The target was a DUF3304 domain-containing protein from Betaproteobacteria.

Target sequence: MKWIIYLGAALLLSGCAFKARQVEEAGPGPTSIAQVGIVNHTGKYIYSASVDGAGGANMARWGAGGPEVCCASIPRAWYPGMMVLVRWDMPDGLKHTIKEKMVEVEKYDETGSIYIHFFPNDEVRVVVSIYPGYSTAHPIRHYGKPKDPNS

Starting minibinder sequence: MSRVYFSVYVYDRRGRVDRFDFSMDSDDDYLRDHPREYARRKGREQYEAQGDHLYPGERLEVKMRFRGRDYDVRD

The structures, and the effect of each change on binding, were computed rather than measured.

## Variant 1: position 19

After R19->K, the predicted affinity for the target was about the same. Binder R19, on the second strand, lay against target Y45 and Y47, and lysine kept both contacts. Each offers a long aliphatic stem and a positive tip to the aromatic rings, which probably made them interchangeable. The starting design remained the reference, the best design so far and the basis for the next change.

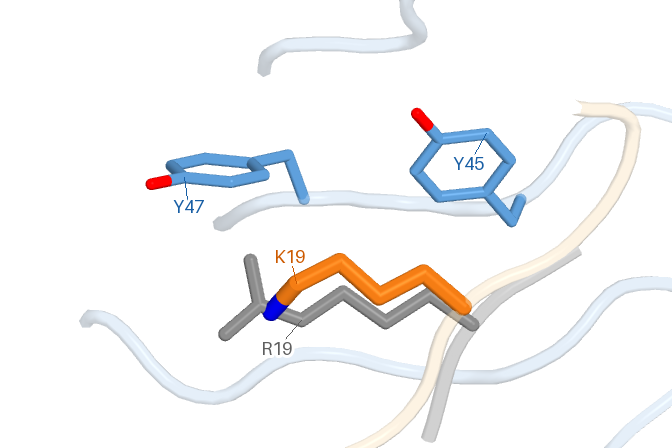
R19->K beside target Y45 and Y47, with the old side chain in gray, the new one in orange and target residues in blue. These views use one predicted model apiece and draw its polar contacts as dashes; the text follows the consensus of the predictions, so the two can differ.

## Variant 2: positions 18 and 58

With D18->E/E58->K in place, the binder was predicted to fall far short of the reference. Binder D18, on the second strand, and E58, in a loop, had both formed salt bridges with target R61. The changes lengthened one acid and reversed the other's charge, plausibly disturbing that arrangement, but the variant could not be placed reliably on the target.

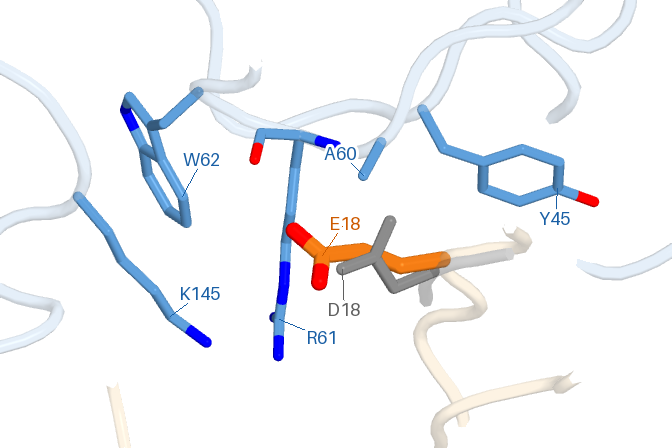
D18->E, with the variant laid onto the reference pose, near target Y45, A60, R61, W62 and K145.

## Variant 3: position 18

D18->E alone registered as a large predicted regression, again without a dependable pose. Besides its salt bridge, binder D18 had touched target A60 and R61 and hydrogen-bonded to the R61 backbone. Glutamate keeps the charge but adds a methylene, so the site probably needed the carboxylate at a particular distance.

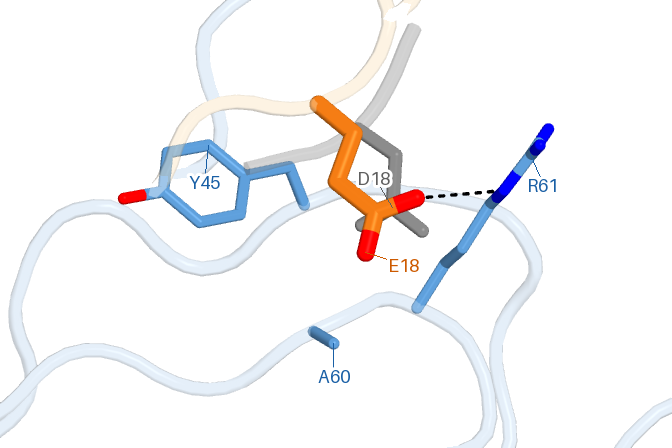
D18->E beside target Y45, A60 and R61.

## Variant 4: positions 16 and 17

The complex with the R16->Y/V17->M variant was predicted to hold together far less tightly than the reference. On the binder's second strand, R16 had rested against target Y45 and L94, while V17 only grazed target Y45 and R61. The new side chains may have fitted poorly, but no trustworthy pose emerged and their effects could not be separated.

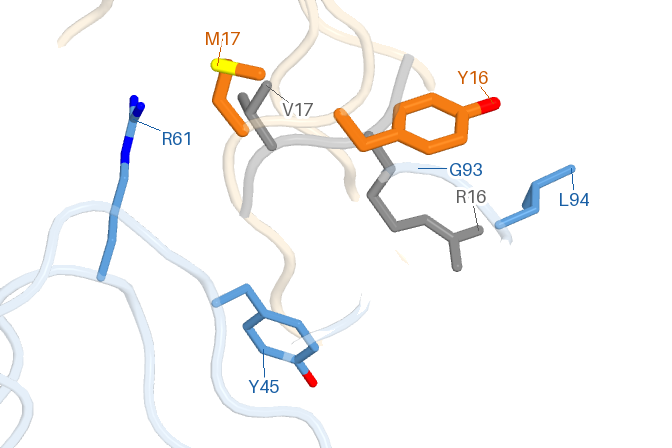
R16->Y/V17->M beside target Y45, R61, G93 and L94.

## Variant 5: positions 20 and 55

Swapping in F20->Y/Y55->D gave a far weaker predicted binder, with no settled position on the target. Binder F20 had touched target A60. Binder Y55, in a loop, had nestled among target R61, W62, K145, P146, D148 and P149, hydrogen-bonding to the P146 backbone. A small acid could hardly cover that surface, although the added hydroxyl at position 20 may also have mattered.

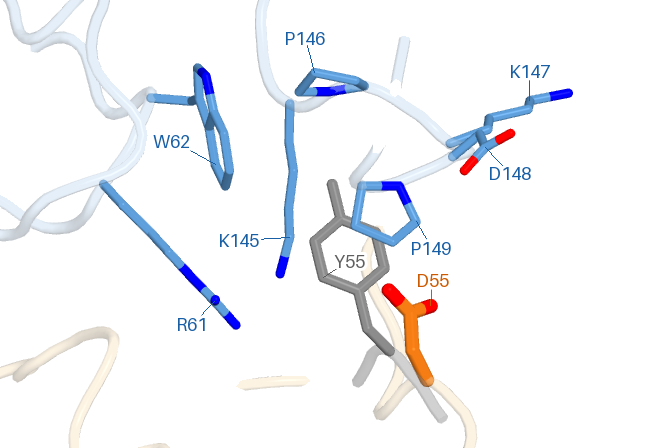
Y55->D, with the variant laid onto the reference pose, among target R61, W62, K145, P146, K147, D148 and P149.

## Variant 6: positions 19 and 52

The computed read on R19->Q/D52->E was probably no real difference in affinity. Binder Q19 still lay against target Y45 and Y47, and E52 preserved the salt bridge from the binder's loop to target K145. Binder D21 lost its hydrogen bond to target N58. A neutral pair can mean two harmless changes or two that cancel, and neither was kept here.

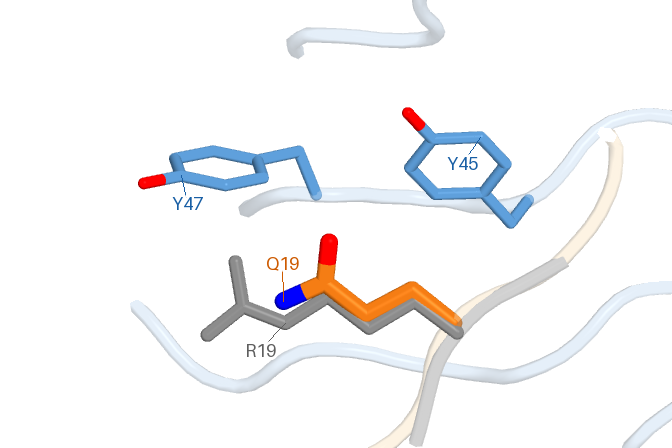
R19->Q beside target Y45 and Y47.

## Variant 7: position 55

After Y55->Q, the predicted affinity was far lower, and the binding mode was uncertain. Glutamine can donate a hydrogen bond, as binder Y55 had to the backbone of target P146, but it has no broad ring to lay against target W62 and its neighbors. This suggested that polarity alone was insufficient here.

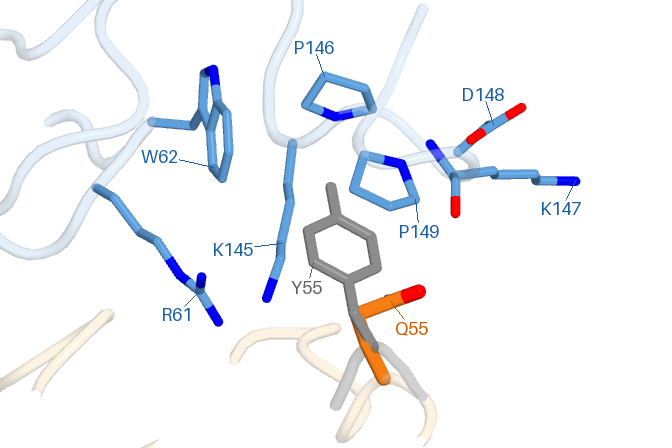
Y55->Q, with the variant laid onto the reference pose, among target R61, W62, K145, P146, K147, D148 and P149.

## Variant 8: position 18

With D18->V in place, the modelled binder greatly underperformed the reference and had no reliable pose. Valine's side chain could supply neither the salt bridge to target R61 nor the hydrogen bond to its backbone. Together with the glutamate result, this implied that both charge and reach mattered at binder position 18.

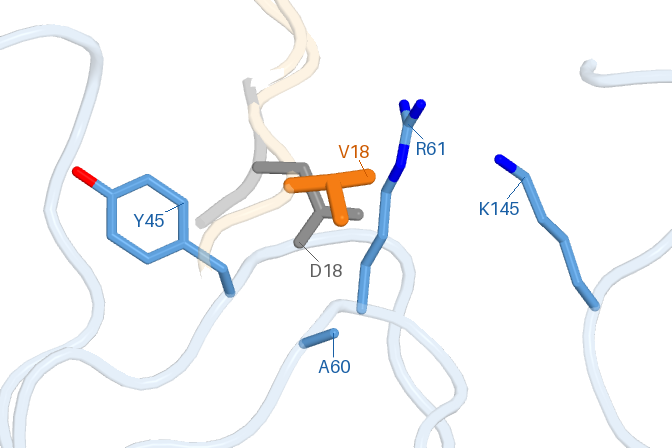
D18->V, with the variant laid onto the reference pose, near target Y45, A60, R61 and K145.

## Variant 9: position 20

F20->D went down as a predicted regression from the reference. Aspartate still touched target A60, though a charged group is a poorer partner for a methyl than a phenyl ring is. Farther away, binder D52 lost its salt bridge with target K145, and binder H53 stopped packing against that lysine. Part of the cost may therefore have arisen beyond the changed site.

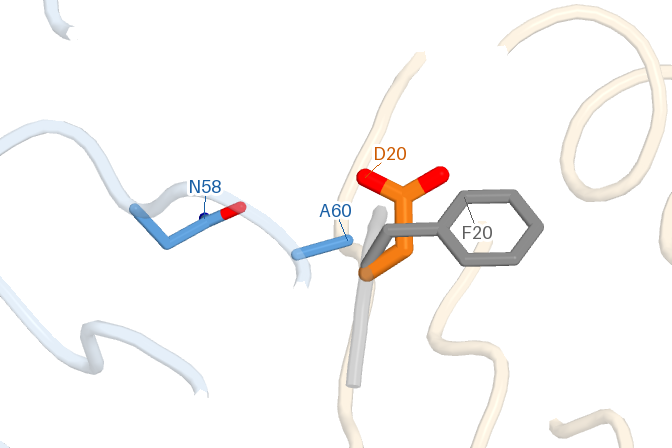
F20->D beside target N58 and A60.

## Variant 10: positions 19 and 21

The R19->P/D21->N variant was predicted to bind far less tightly than the reference, and its placement was unresolved. Binder R19 had met target Y45 and Y47, while binder D21 had touched and hydrogen-bonded to target N58. Proline lacks a backbone NH and often distorts strands, a plausible cause, but the lost charge at position 21 was not tested separately.

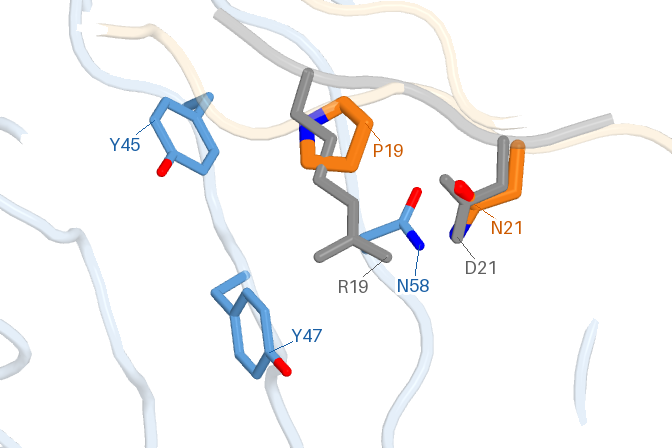
R19->P/D21->N, with the variant laid onto the reference pose, near target Y45, Y47 and N58.

## Variant 11: position 53

Swapping in H53->Q left the binder weaker in the prediction. This loop position kept its backbone hydrogen bond to target K145 but no longer packed against it, and binder Y55 lost packing with target P146 and D148. A backbone bond can survive a side-chain change, whereas contact with the lysine seemed to benefit from a flat ring.

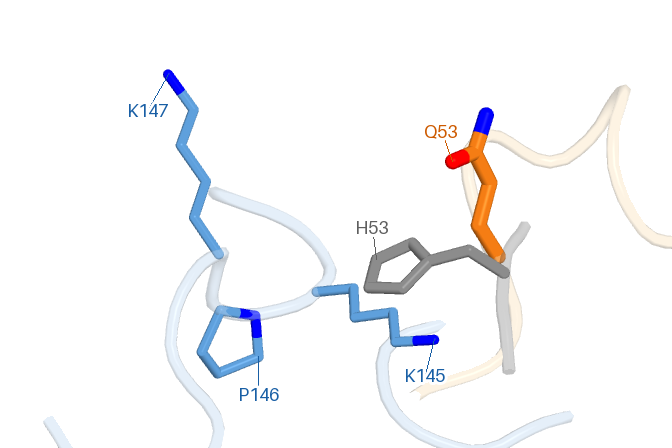
H53->Q beside target K145, P146 and K147.

## Variant 12: position 52

The read on D52->W was a large expected loss in affinity. Binder D52 had formed a salt bridge with target K145, and tryptophan removed the charge while adding considerable bulk. Either could have hurt, and without a credible pose the two explanations could not be distinguished.

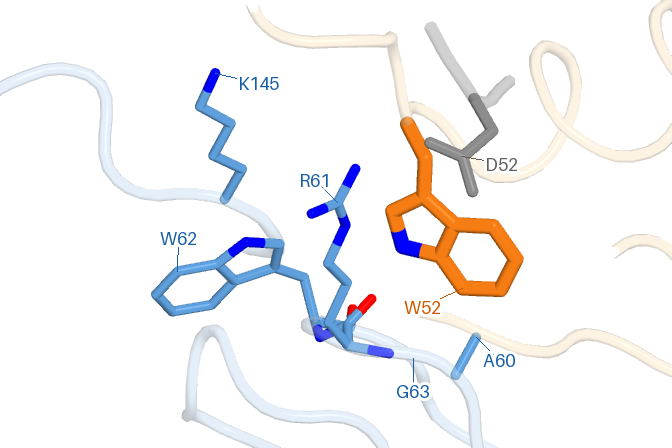
D52->W beside target A60, R61, W62, G63 and K145.

## Variant 13: position 53

After H53->W, the predicted affinity was higher, and this variant became the reference. Like histidine, binder W53 lay against target K145 and hydrogen-bonded to it through the backbone. The larger ring may have covered the lysine better, consistent with glutamine faring worst of the three. Binder Y55 lost packing with target P146 and D148, just as in variant 11, so those losses did not explain the opposite outcomes.

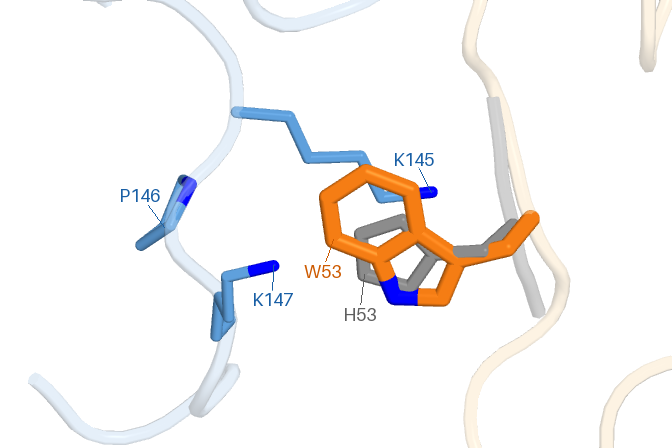
H53->W beside target K145, P146 and K147.

## Variant 14: positions 16 and 55

With R16->S/Y55->F in place, the binder was predicted to trail the new reference by a wide margin. Binder S16 still touched target Y45 but no longer reached L94. Binder F55 kept the ring contacts with target R61, W62, K145 and P149 but, lacking a hydroxyl, lost the hydrogen bond to the P146 backbone. Each change removed something, so neither could take sole blame.

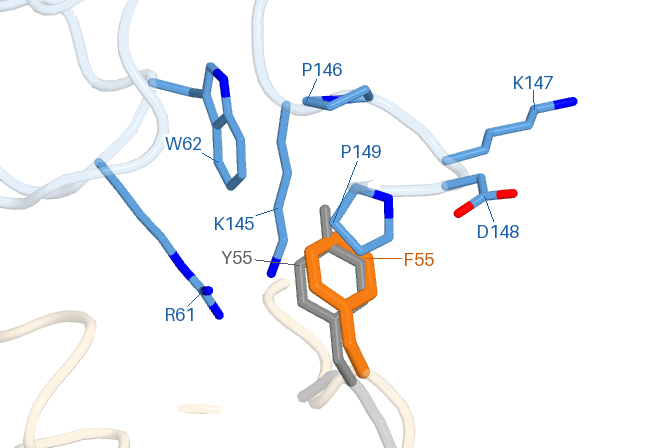
Y55->F among target R61, W62, K145, P146, K147, D148 and P149.

## Variant 15: position 19

R19->Q registered as a large predicted improvement and joined W53 in the reference. Glutamine touched target Y45 and Y47 as arginine had, and binder F20 regained its original contact with target A60. A shorter, neutral side chain may have let the strand settle better, though the contacts hardly explained so large a gain.

The same change had made no real difference in variant 6. Either D52->E had masked its benefit there, or the benefit depended on binder W53. A change from a neutral pair can thus be worth retesting.

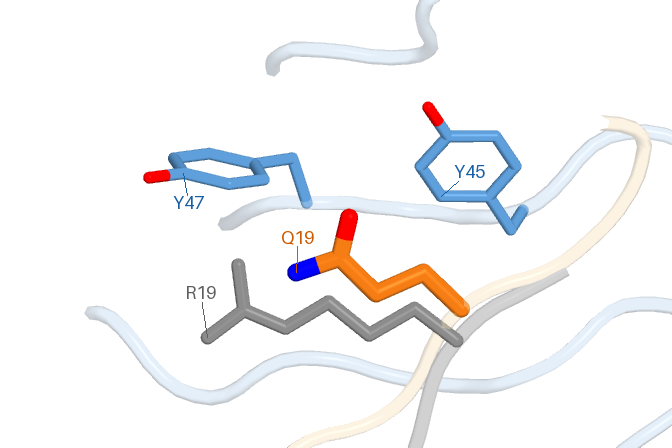
R19->Q beside target Y45 and Y47.

## Variant 16: positions 24 and 55

The complex with the M24->R/Y55->W variant was predicted to be tighter than the reference, and both changes were carried forward. Compared with tyrosine, binder W55 gave up target R61, kept W62, K145, P146 and P149, and added K147 and D148. It hydrogen-bonded to the backbone of target K147 as well as P146. Binder position 24, on the second strand, had no consistent target contact before or after. The larger ring was therefore a plausible explanation, but no variant isolated it.

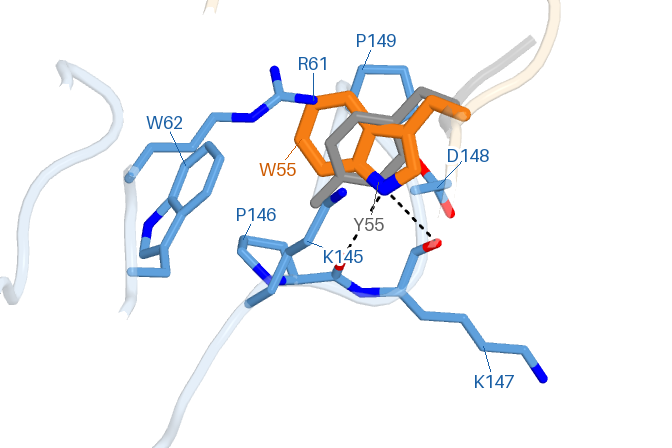
Y55->W among target R61, W62, K145, P146, K147, D148 and P149.

## Variant 17: positions 19 and 52

Swapping in Q19->R/D52->A produced a far weaker predicted binder. Arginine still met target Y45 and Y47, while alanine touched target K145 without the salt bridge. Undoing an earlier gain and removing a charge pair could both have contributed. Elsewhere, binder V17 gained packing and a backbone hydrogen bond with target R61, and the binder's own Y47 reached target A60, showing that new contacts need not signal a better design.

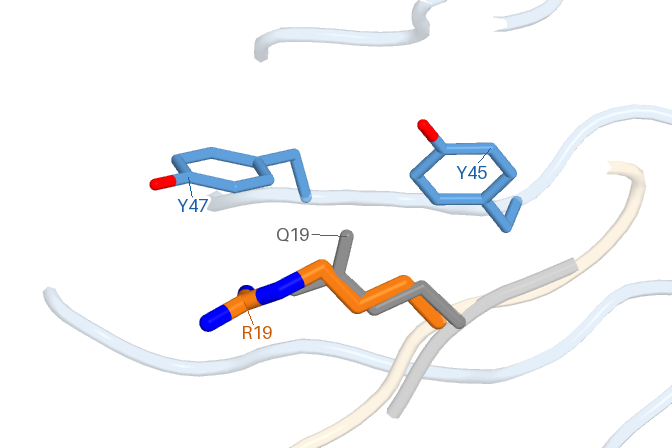
Q19->R beside target Y45 and Y47.

## Variant 18: position 19

The computed read on Q19->F was a probable loss in affinity. Phenylalanine kept the contacts with target Y45 and Y47 and added N58, to which binder D21 gained a hydrogen bond. These contacts did not explain the loss. Although a ring might seem a natural partner for tyrosines, the smaller, polar glutamine stayed in the reference.

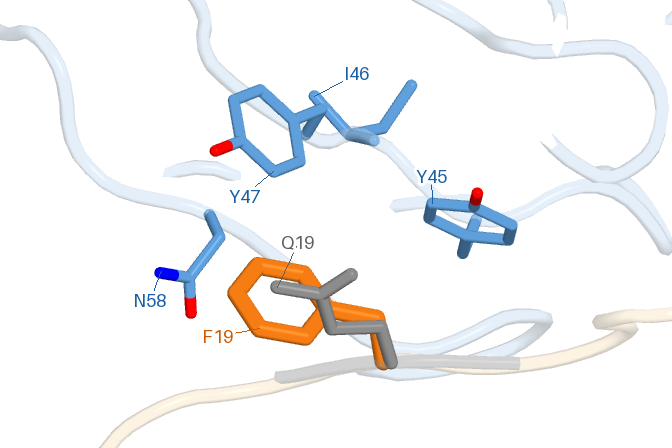
Q19->F beside target Y45, I46, Y47 and N58.

## Variant 19: position 52

After D52->Q, the predicted affinity was far lower. Glutamine exchanged the salt bridge with target K145 for a hydrogen bond to the backbone of target R61. Binder D21 also lost its packing against target N58, and binder W55 its hydrogen bond to the target K147 backbone. Every variant that removed the acid at position 52 fared much worse, suggesting that its charge helped hold the loop against the target.

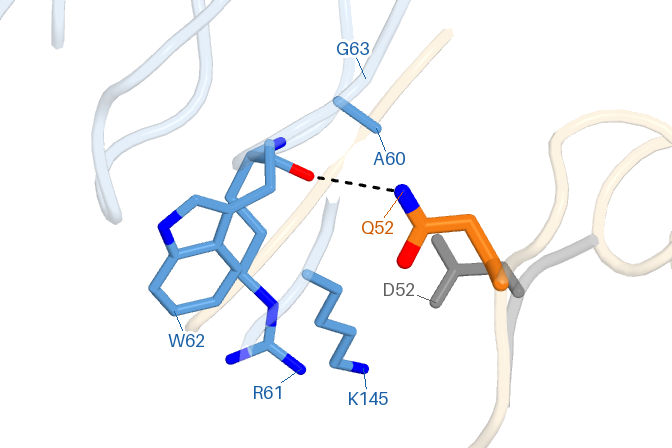
D52->Q beside target A60, R61, W62, G63 and K145.

## The final design and what the target favored

The best design was variant 16, which carried R19->Q/M24->R/H53->W/Y55->W. It was predicted to bind far better than the starting design, with a confidently modelled interface.

Final sequence: MSRVYFSVYVYDRRGRVDQFDFSRDSDDDYLRDHPREYARRKGREQYEAQGDWLWPGERLEVKMRFRGRDYDVRD

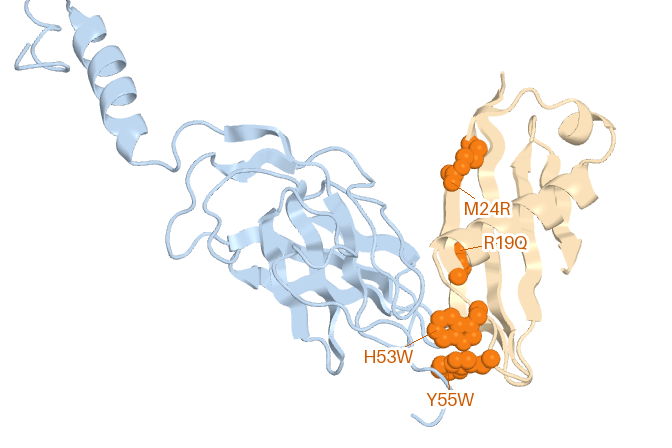
The whole final complex, with the target in pale blue, the binder in pale orange and the side chains that differ from the start as orange spheres.

The predictions favored a binder that met this target with a strand and a loop. On the strand, they favored aspartate at position 18, engaging both the charge and the backbone of target R61, and glutamine at 19 against target Y45 and Y47. Phenylalanine at 20 suited target A60 better than an acid did. Binder R16 lay against target Y45 and L94, binder D21 met target N58, and binder E58 paired with target R61. These three were changed only in pairs, so keeping them was prudent rather than shown to be necessary.

In the loop, the predictions favored an acid at 52 and tryptophan at 53, which engaged target K145 through charge and packing respectively. At 55 they favored a large aromatic side chain able to donate a hydrogen bond, lying against target W62 and the stretch from K145 to P149. Tryptophan filled that role in the best design, alongside R24, whose contribution remained unknown.

The predictions argued against lengthening or neutralizing binder D18, removing the charge at 52, and replacing the rings at 20, 53 or 55 with smaller polar side chains. Proline at 19, lysine at 58 and phenylalanine at 55 also looked risky, although each was seen only alongside another change.